The starting design is a 79-residue minibinder against an HTH hxlR-type domain-containing protein from Pseudomonadota.

Target sequence: MEFNSKDCRSNCPINFILETFGDKWTLLVIRDLMFKGKRHYGDFLASEEKISTNILADRLQRLEERGVINKTIDPNNRSKFIYSLTQKGKDLLPVMLEITAWSGRYDSLTNTPKWFLQALKEDKAGLASKILSELDEPSSK

Starting design: HMTLFEMAEEAFEVYKKLDENPKEAVSPEEFMYKIKEYMKENGLTLEDIEKVKEELKKKYDEKDVDDFIKDLIDYLLDN

In silico complex, binder last:
């Protein structure tokens, strides 16, 4: 069933994004899936920001329920799910790149690699295409 | 305070639910992570998992327990 603004505090598009991503953790899970190649619960749990087990489980469930990520059973170990972005999730890529660019502009201590920030300035479309093509190859990861 | 057996039994029950409702199943990995941390904190080893395996077989189907314990051991060794 489609999640839409009928189920939200208002039909404002800024509020729509906040209903799913308006906490300290959810966009970091997206970051990990999108930019860091993470696919398992344990990978996300090991993040530098130190998300708790209960919060991580809750956020992964919410993302799946709202169609942002998929999960499948890992064929090598049935105790693990492999998480991946849906097309709806992949459509967040331009948004995440703009957040990164904005943060890099105003935070002199950003840990974003210099080559990445340079690509954002000089060839954002090329960078986005490369990242998206890597996300579109699920069988190679 | 849960024992290793109680933690393993909880994880096993979640693991078995994958057979019933794989799309809606809660991830057993969360529970296996708790087992891993508990074992590290208490100096427990795979010998303790073998004891848990034998206790689980008293209550549950042997093949189901063997499958679960194999995946648990693989999880515990995967680093």
């Amino acid at each position: 069933m489609e999640f839409n603004s009928k189920d939200c505090r208002s039909n404002c598009p800024i509020n729509f994004i906040l209903e799913t991503f308006g906490d300290k953790w959810t966009l970091l899970v997206i970051r990990d899936l999108m930019f860091k190649g993470k696919r398992h619960y344990g990978d996300f749990l090991a993040s530098e920001e130190k998300i708790s087990t209960n919060i991580l489980a809750d956020r992964l469930q919410r993302l799946e329920e709202r169609g942002v990520i998929n999960k499948t059973i890992d064929p090598n170990n049935r105790s693990k799910f492999i998480y991946s972005l849906t097309q709806k999730g992949k459509d967040l890529l331009p948004v995440m790149l703009e957040i990164t660019a904005w943060s890099g502009r105003y935070d002199s201590l950003t840990n974003t690699p210099k080559w990445f920030l340079q690509a954002l300035k000089e060839d954002k479309a090329g960078l986005a295409s490369k990242i998206l093509s890597e996300l579109d190859e699920p069988s190679s990861k | 305070h849960m024992t290793l057996f109680e933690m393993a039994e909880e994880a096993f029950e979640v693991y078995k639910k994958l057979d019933e409702n794989p799309k809606e199943a809660v991830s057993p990995e969360e529970f296996m992570y708790k087992i891993k941390e508990y074992m590290k904190e208490n100096g427990l080893t795979l010998e303790d998992i073998e004891k848990v395996k034998e206790e689980l077989k008293k209550k549950y189907d042997e093949k189901d327990v063997d499958d679960f314990i194999k995946d648990l051991i693989d999880y515990l060794l995967d680093n």

The binder's second helix lies against the target's helical residues Tyr41, Gly42, Leu45 and Thr53, and also reaches the target loop spanning Asn76 to Lys80. Helices 1 and 4 meet that same loop, while helix 1 and the binder loop after it touch the target's strands at Phe81 and Lys71. All structures and binding outcomes here are computed, and none has been tested experimentally. Each trial mutates the working design, the best binder predicted so far.

Binder Glu29, in helix 2, touches target Tyr41 and hydrogen-bonds to the backbone of Gly42 and, through its own backbone, to Ser79. Claim: Glu29Leu makes a better binder. Agree or disagree?

Prediction: Disagree; it binds far worse, and no reliable pose emerges. Leucine's side chain cannot hydrogen-bond, which probably removes an anchor.

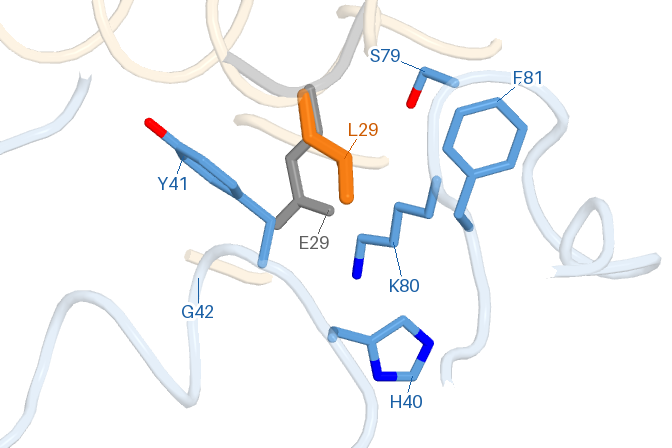
Glu29Leu laid onto the earlier pose, with the old side chain gray, the new one orange, and target residues including Tyr41, Gly42 and Ser79 blue. The close-ups each come from a single predicted structure, whose polar contacts are dashed; a bond that most other predictions lack is treated as absent in the text.

What does Glu30Met do to binding, given that this helix 2 glutamate touches only target Tyr41?

Prediction: Binding becomes much stronger. Methionine keeps that contact and adds target Thr53 and Ala57, a largely nonpolar patch that likely suits a flexible, uncharged chain. The mutation joins the working design.

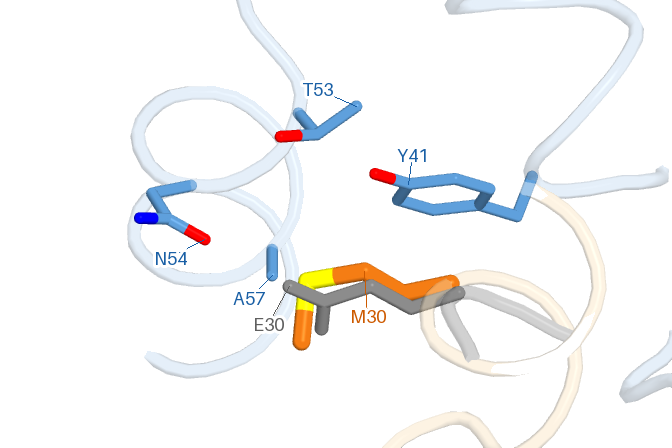
Glu30Met beside target Tyr41, Thr53, Asn54 and Ala57.

Binder Asp71, in helix 4, rests against target Asn77 and forms hydrogen bonds with it and with the Arg78 backbone. Is Asp71Ile worse at binding than the working design?

Prediction: Yes, far worse. Isoleucine only grazes target Asn77 and Ser79, and binder Tyr75 and Asp78 lose target Lys80. The aspartate's bonds seem to hold helix 4 against the loop.

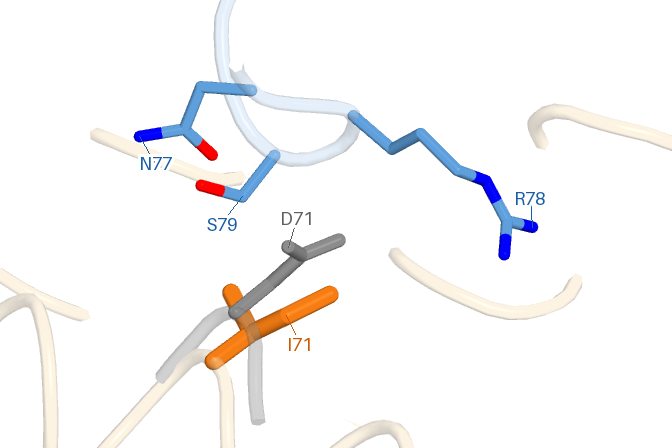
Asp71Ile with target Asn77, Arg78 and Ser79.

Any binding benefit from Leu18Trp, which enlarges a helix 1 residue lying on target Phe81?

Prediction: None; it is a serious liability. The binder finds no dependable placement, perhaps because tryptophan is too bulky here.

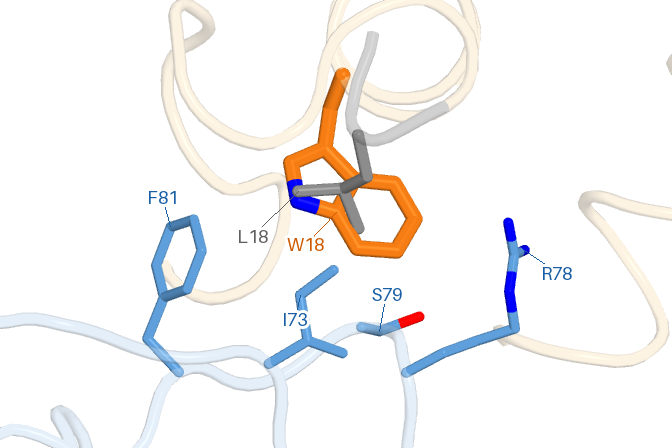
Leu18Trp near target Ile73, Arg78 and Phe81.

Binder Glu29 retains its hydrogen bonds and now touches target Lys80 as well as Tyr41. Is Glu29Ser positive, negative or null for affinity?

Prediction: Strongly negative, most likely. The pose becomes uncertain. Serine is polar, but it lacks glutamate's reach and charge, either of which may matter.

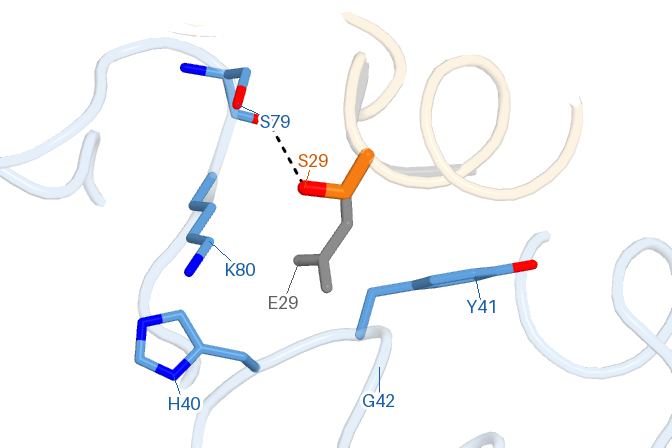
Glu29Ser among target Tyr41, Gly42, Ser79 and Lys80.

How does binding shift, if at all, with Ser27Val, at a binder loop position touching target Phe81?

Prediction: It shifts upward. Valine settles against target Tyr41 and Ala57 instead. Binder Glu29 gains a hydrogen bond to the target's Tyr41 backbone, and binder Met30 reaches target Asn54, suggesting that this compact nonpolar group seats its neighbors better. The mutation is kept.

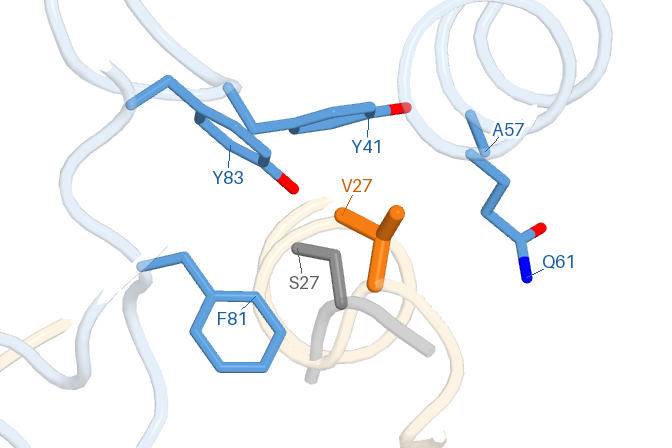
Ser27Val with target Tyr41, Ala57 and Phe81.

Binder Met32, in helix 2, leans on target Ser79. Claim: Met32Glu improves on the working design. Agree or disagree?

Prediction: Disagree; it binds worse. Glutamate keeps the contact and adds a hydrogen bond, but binder Glu29 loses its bond to target Tyr41. The new bond may not repay the cost of partly burying a charge.

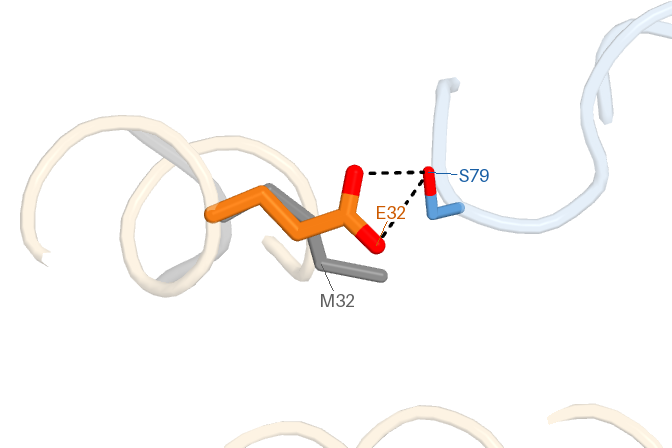
Met32Glu next to target Ser79.

Binder Met30 now spans target Tyr41, Thr53, Asn54 and Ala57. What consequence does Met30Tyr have?

Prediction: Binding becomes much weaker. Tyrosine hydrogen-bonds to target Asn54 but misses Ala57, and binder Lys34 loses its own bond to Asn54. A rigid ring probably follows this surface less well.

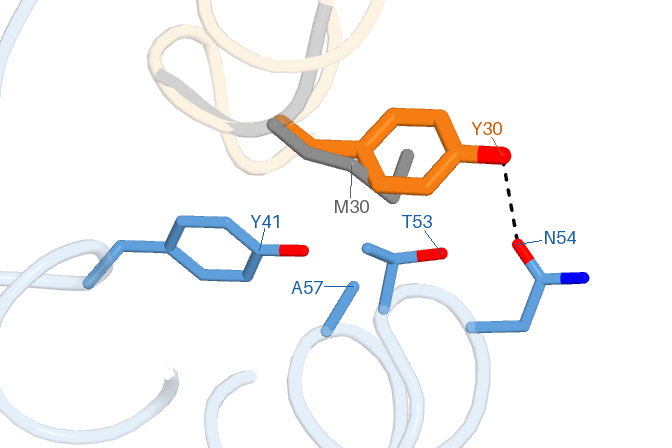
Met30Tyr against target Tyr41, Thr53, Asn54 and Ala57.

Does Tyr75His, replacing a helix 4 ring that lies along target Lys80, make binding worse?

Prediction: Yes, much worse. Histidine still touches Lys80 and bonds to target Ser79, but binder Glu29 trades its hydrogen bonds with target Tyr41, Gly42 and Ser79 for one to the Phe81 backbone. That rearrangement may explain the loss.

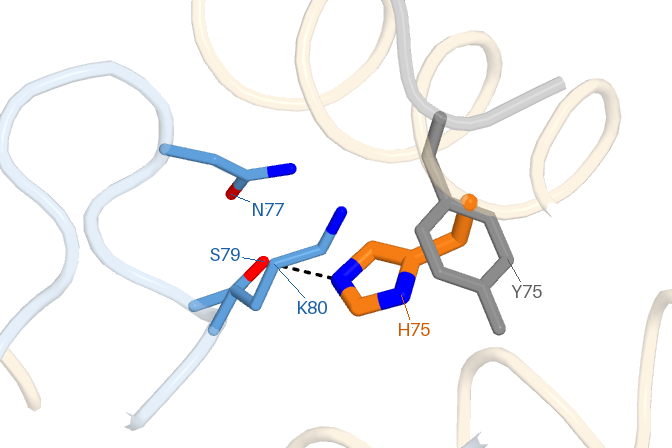
Tyr75His beside target Asn77, Ser79 and Lys80.

Binder Asp19, in helix 1, forms a salt bridge with target Arg78. Any benefit from Asp19Met?

Prediction: No benefit, no harm. Methionine lies against the arginine, which now pairs with binder Asp67 and Asp71, plausibly compensating. The working design keeps Asp19.

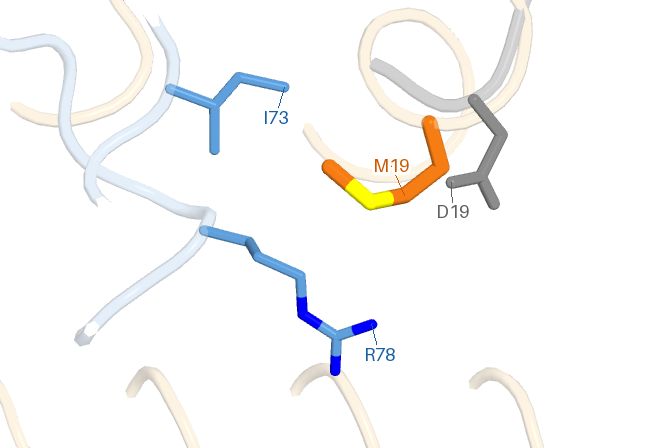
Asp19Met with target Ile73 and Arg78.

Binder Pro28 starts helix 2, touching target Ser79 and Phe81. How would you rate Pro28Glu for affinity: positive, negative or null?

Prediction: Most likely very negative. Glutamate hydrogen-bonds to target Ser79 but leaves Phe81. The binder's loop gains contacts while its Tyr15 and Leu18 lose theirs, so proline's compact ring may help set the docking angle.

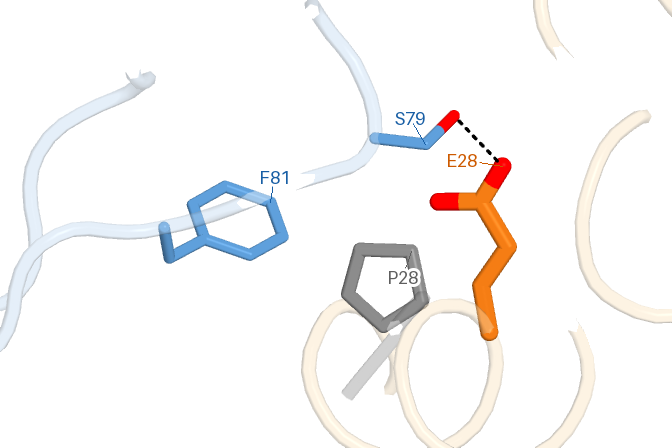
Pro28Glu near target Ser79 and Phe81.

Binder Val27 sits against target Tyr41 and Ala57. Can you tell how binding shifts, if at all, with Val27Met?

Prediction: It shifts downward. Methionine additionally reaches target Leu60 and Phe81, but binder Met30 loses target Asn54. The contacts alone do not clearly explain the drop.

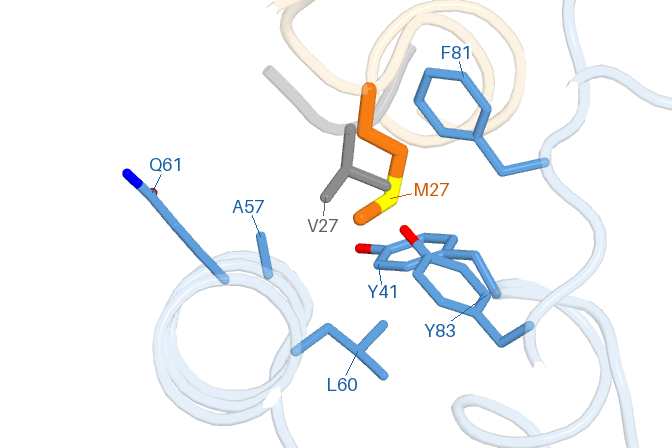
Val27Met among target Tyr41, Ala57, Leu60 and Phe81.

Binder Tyr33, in helix 2, covers target Leu45 and Thr53. Claim: Tyr33Met binds better. Agree or disagree?

Prediction: Disagree; it binds worse. Methionine retains only Leu45, while binder Met30 loses target Ala57 and binder Lys34 loses its bond to target Asn54. The broad ring probably steadies this stretch of helix.

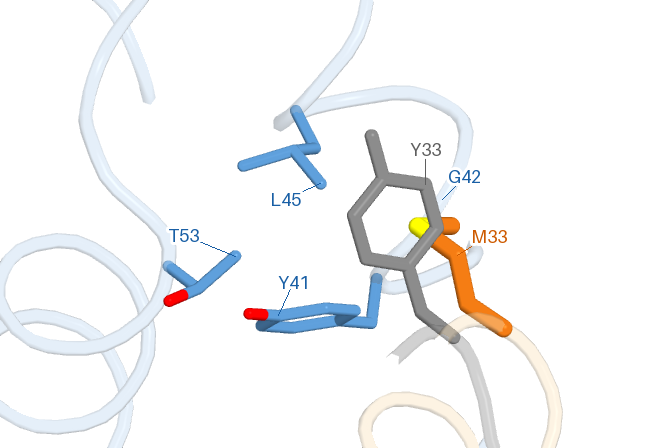
Tyr33Met beside target Leu45 and Thr53.

What happens to binding with Met30Val, where the binder's methionine stretches from target Tyr41 to Thr53, Asn54 and Ala57?

Prediction: It becomes far weaker. Valine reaches only Tyr41, and binder Glu29 and Lys34 each lose a hydrogen bond. Nonpolar character apparently needs length to go with it here.

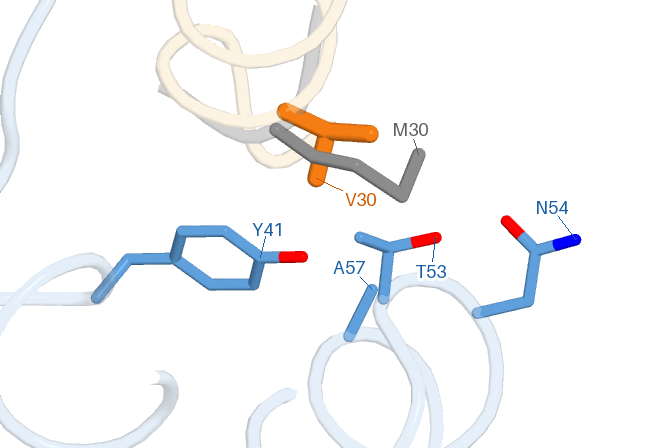
Met30Val with target Tyr41, Thr53, Asn54 and Ala57.

Binder Asp71 still hydrogen-bonds with target Asn77 and Arg78. Is Asp71Tyr a poorer binder than the working design?

Prediction: Yes, by a wide margin. Tyrosine touches both residues but bonds to neither, and binder Glu29 loses two hydrogen bonds. As with isoleucine, contact seems a poor substitute for aspartate's polar bonds.

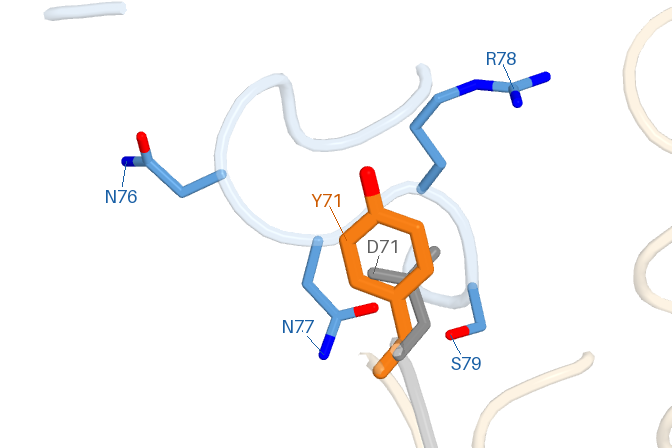
Asp71Tyr along target Asn76, Asn77, Arg78 and Ser79.

Is anything gained from Leu18Val, which shortens the binder side chain resting on target Phe81?

Prediction: Binding stays about the same. Valine touches target Ile73 and Phe81, and the backbone of binder Pro22 bonds to target Lys71. The site seems to tolerate modest aliphatic groups. Leu18 stays.

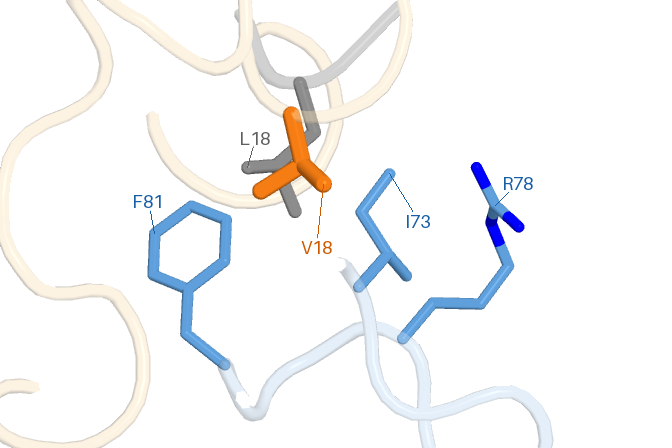
Leu18Val near target Ile73, Arg78 and Phe81.

Binder Glu29 now hydrogen-bonds with the target backbone at Tyr41, Gly42 and Ser79. Would you call Glu29Gln positive, negative or null for affinity?

Prediction: Sharply negative, most likely. Glutamine touches target Ser79 and Lys80 but makes none of those bonds, and helix 4 loses contacts too. Since the size hardly changes, the charged carboxylate, a good partner for backbone NH groups, is probably what matters.

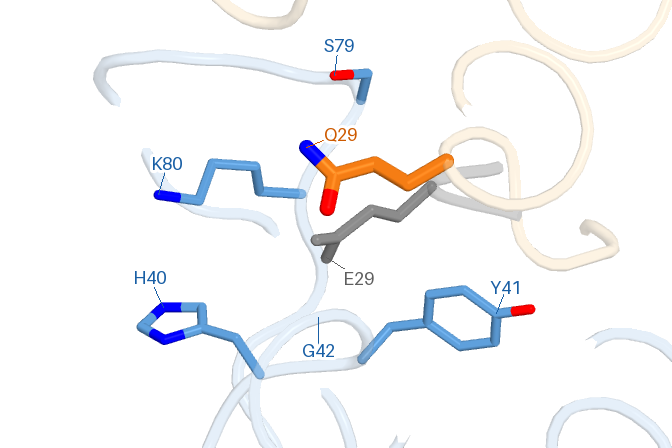
Glu29Gln among target Tyr41, Gly42, Ser79 and Lys80.

In the binder's loop, Ala25 bonds through its backbone to target Lys71. Which way, if any, does Ala25Val move binding?

Prediction: Upward. Valine keeps that bond and adds contact with target Phe81. Binder Leu18 reaches target Ile73 and binder Val26 reaches target Gln61, although binder Met30 loses target Asn54. Better coverage of the nonpolar strand surface is the likely reason, and the mutation is kept.

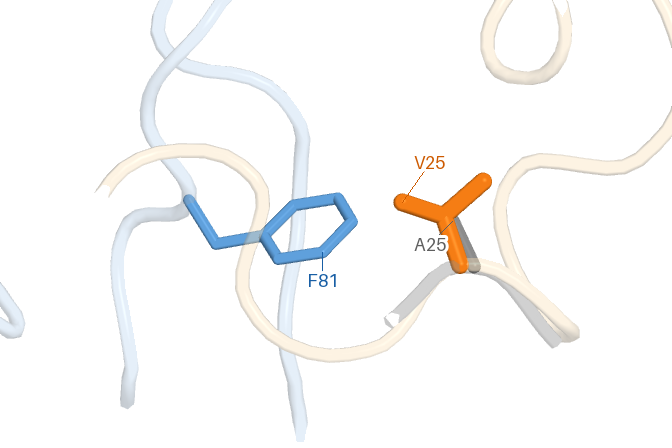
Ala25Val next to target Phe81.

The best design overall is Ala25Val/Ser27Val/Glu30Met, predicted to bind far better than the start, with a confidently modeled interface.

Final design: HMTLFEMAEEAFEVYKKLDENPKEVVVPEMFMYKIKEYMKENGLTLEDIEKVKEELKKKYDEKDVDDFIKDLIDYLLDN

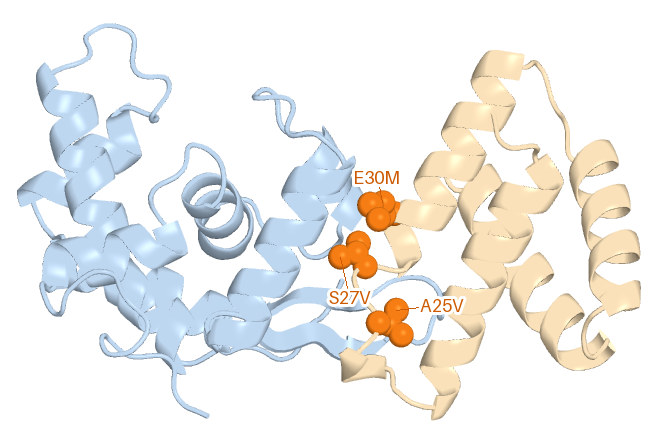
The final complex, with the target pale blue, the binder pale orange and the Ala25Val/Ser27Val/Glu30Met side chains as orange spheres.

What does this target want from a binder? The predictions favor two acidic anchors facing the target's backbone: binder Glu29 at target Gly42, and binder Asp71 at target Asn77 and Arg78. Every replacement tried at either position costs much predicted affinity, even glutamine for glutamate.

Around these anchors, they favor nonpolar side chains sized to their sites: a long, flexible methionine at binder position 30 across target Tyr41, Thr53 and Ala57, a compact valine at 27 beside it, and another at 25 on target Phe81. Binder Pro28, Met32, Tyr33 and Tyr75 are best retained, though each was compared with only one alternative. Position 18 accepts leucine or valine, and 19 accepts aspartate or methionine.

The predictions argue against glutamate at binder positions 28, 30 and 32, extra bulk at 18 or beyond valine at 27, and a short branch or rigid ring at 30. An added contact or hydrogen bond is no assurance of better modeled binding, particularly when it comes with the loss of Glu29's hydrogen bonds.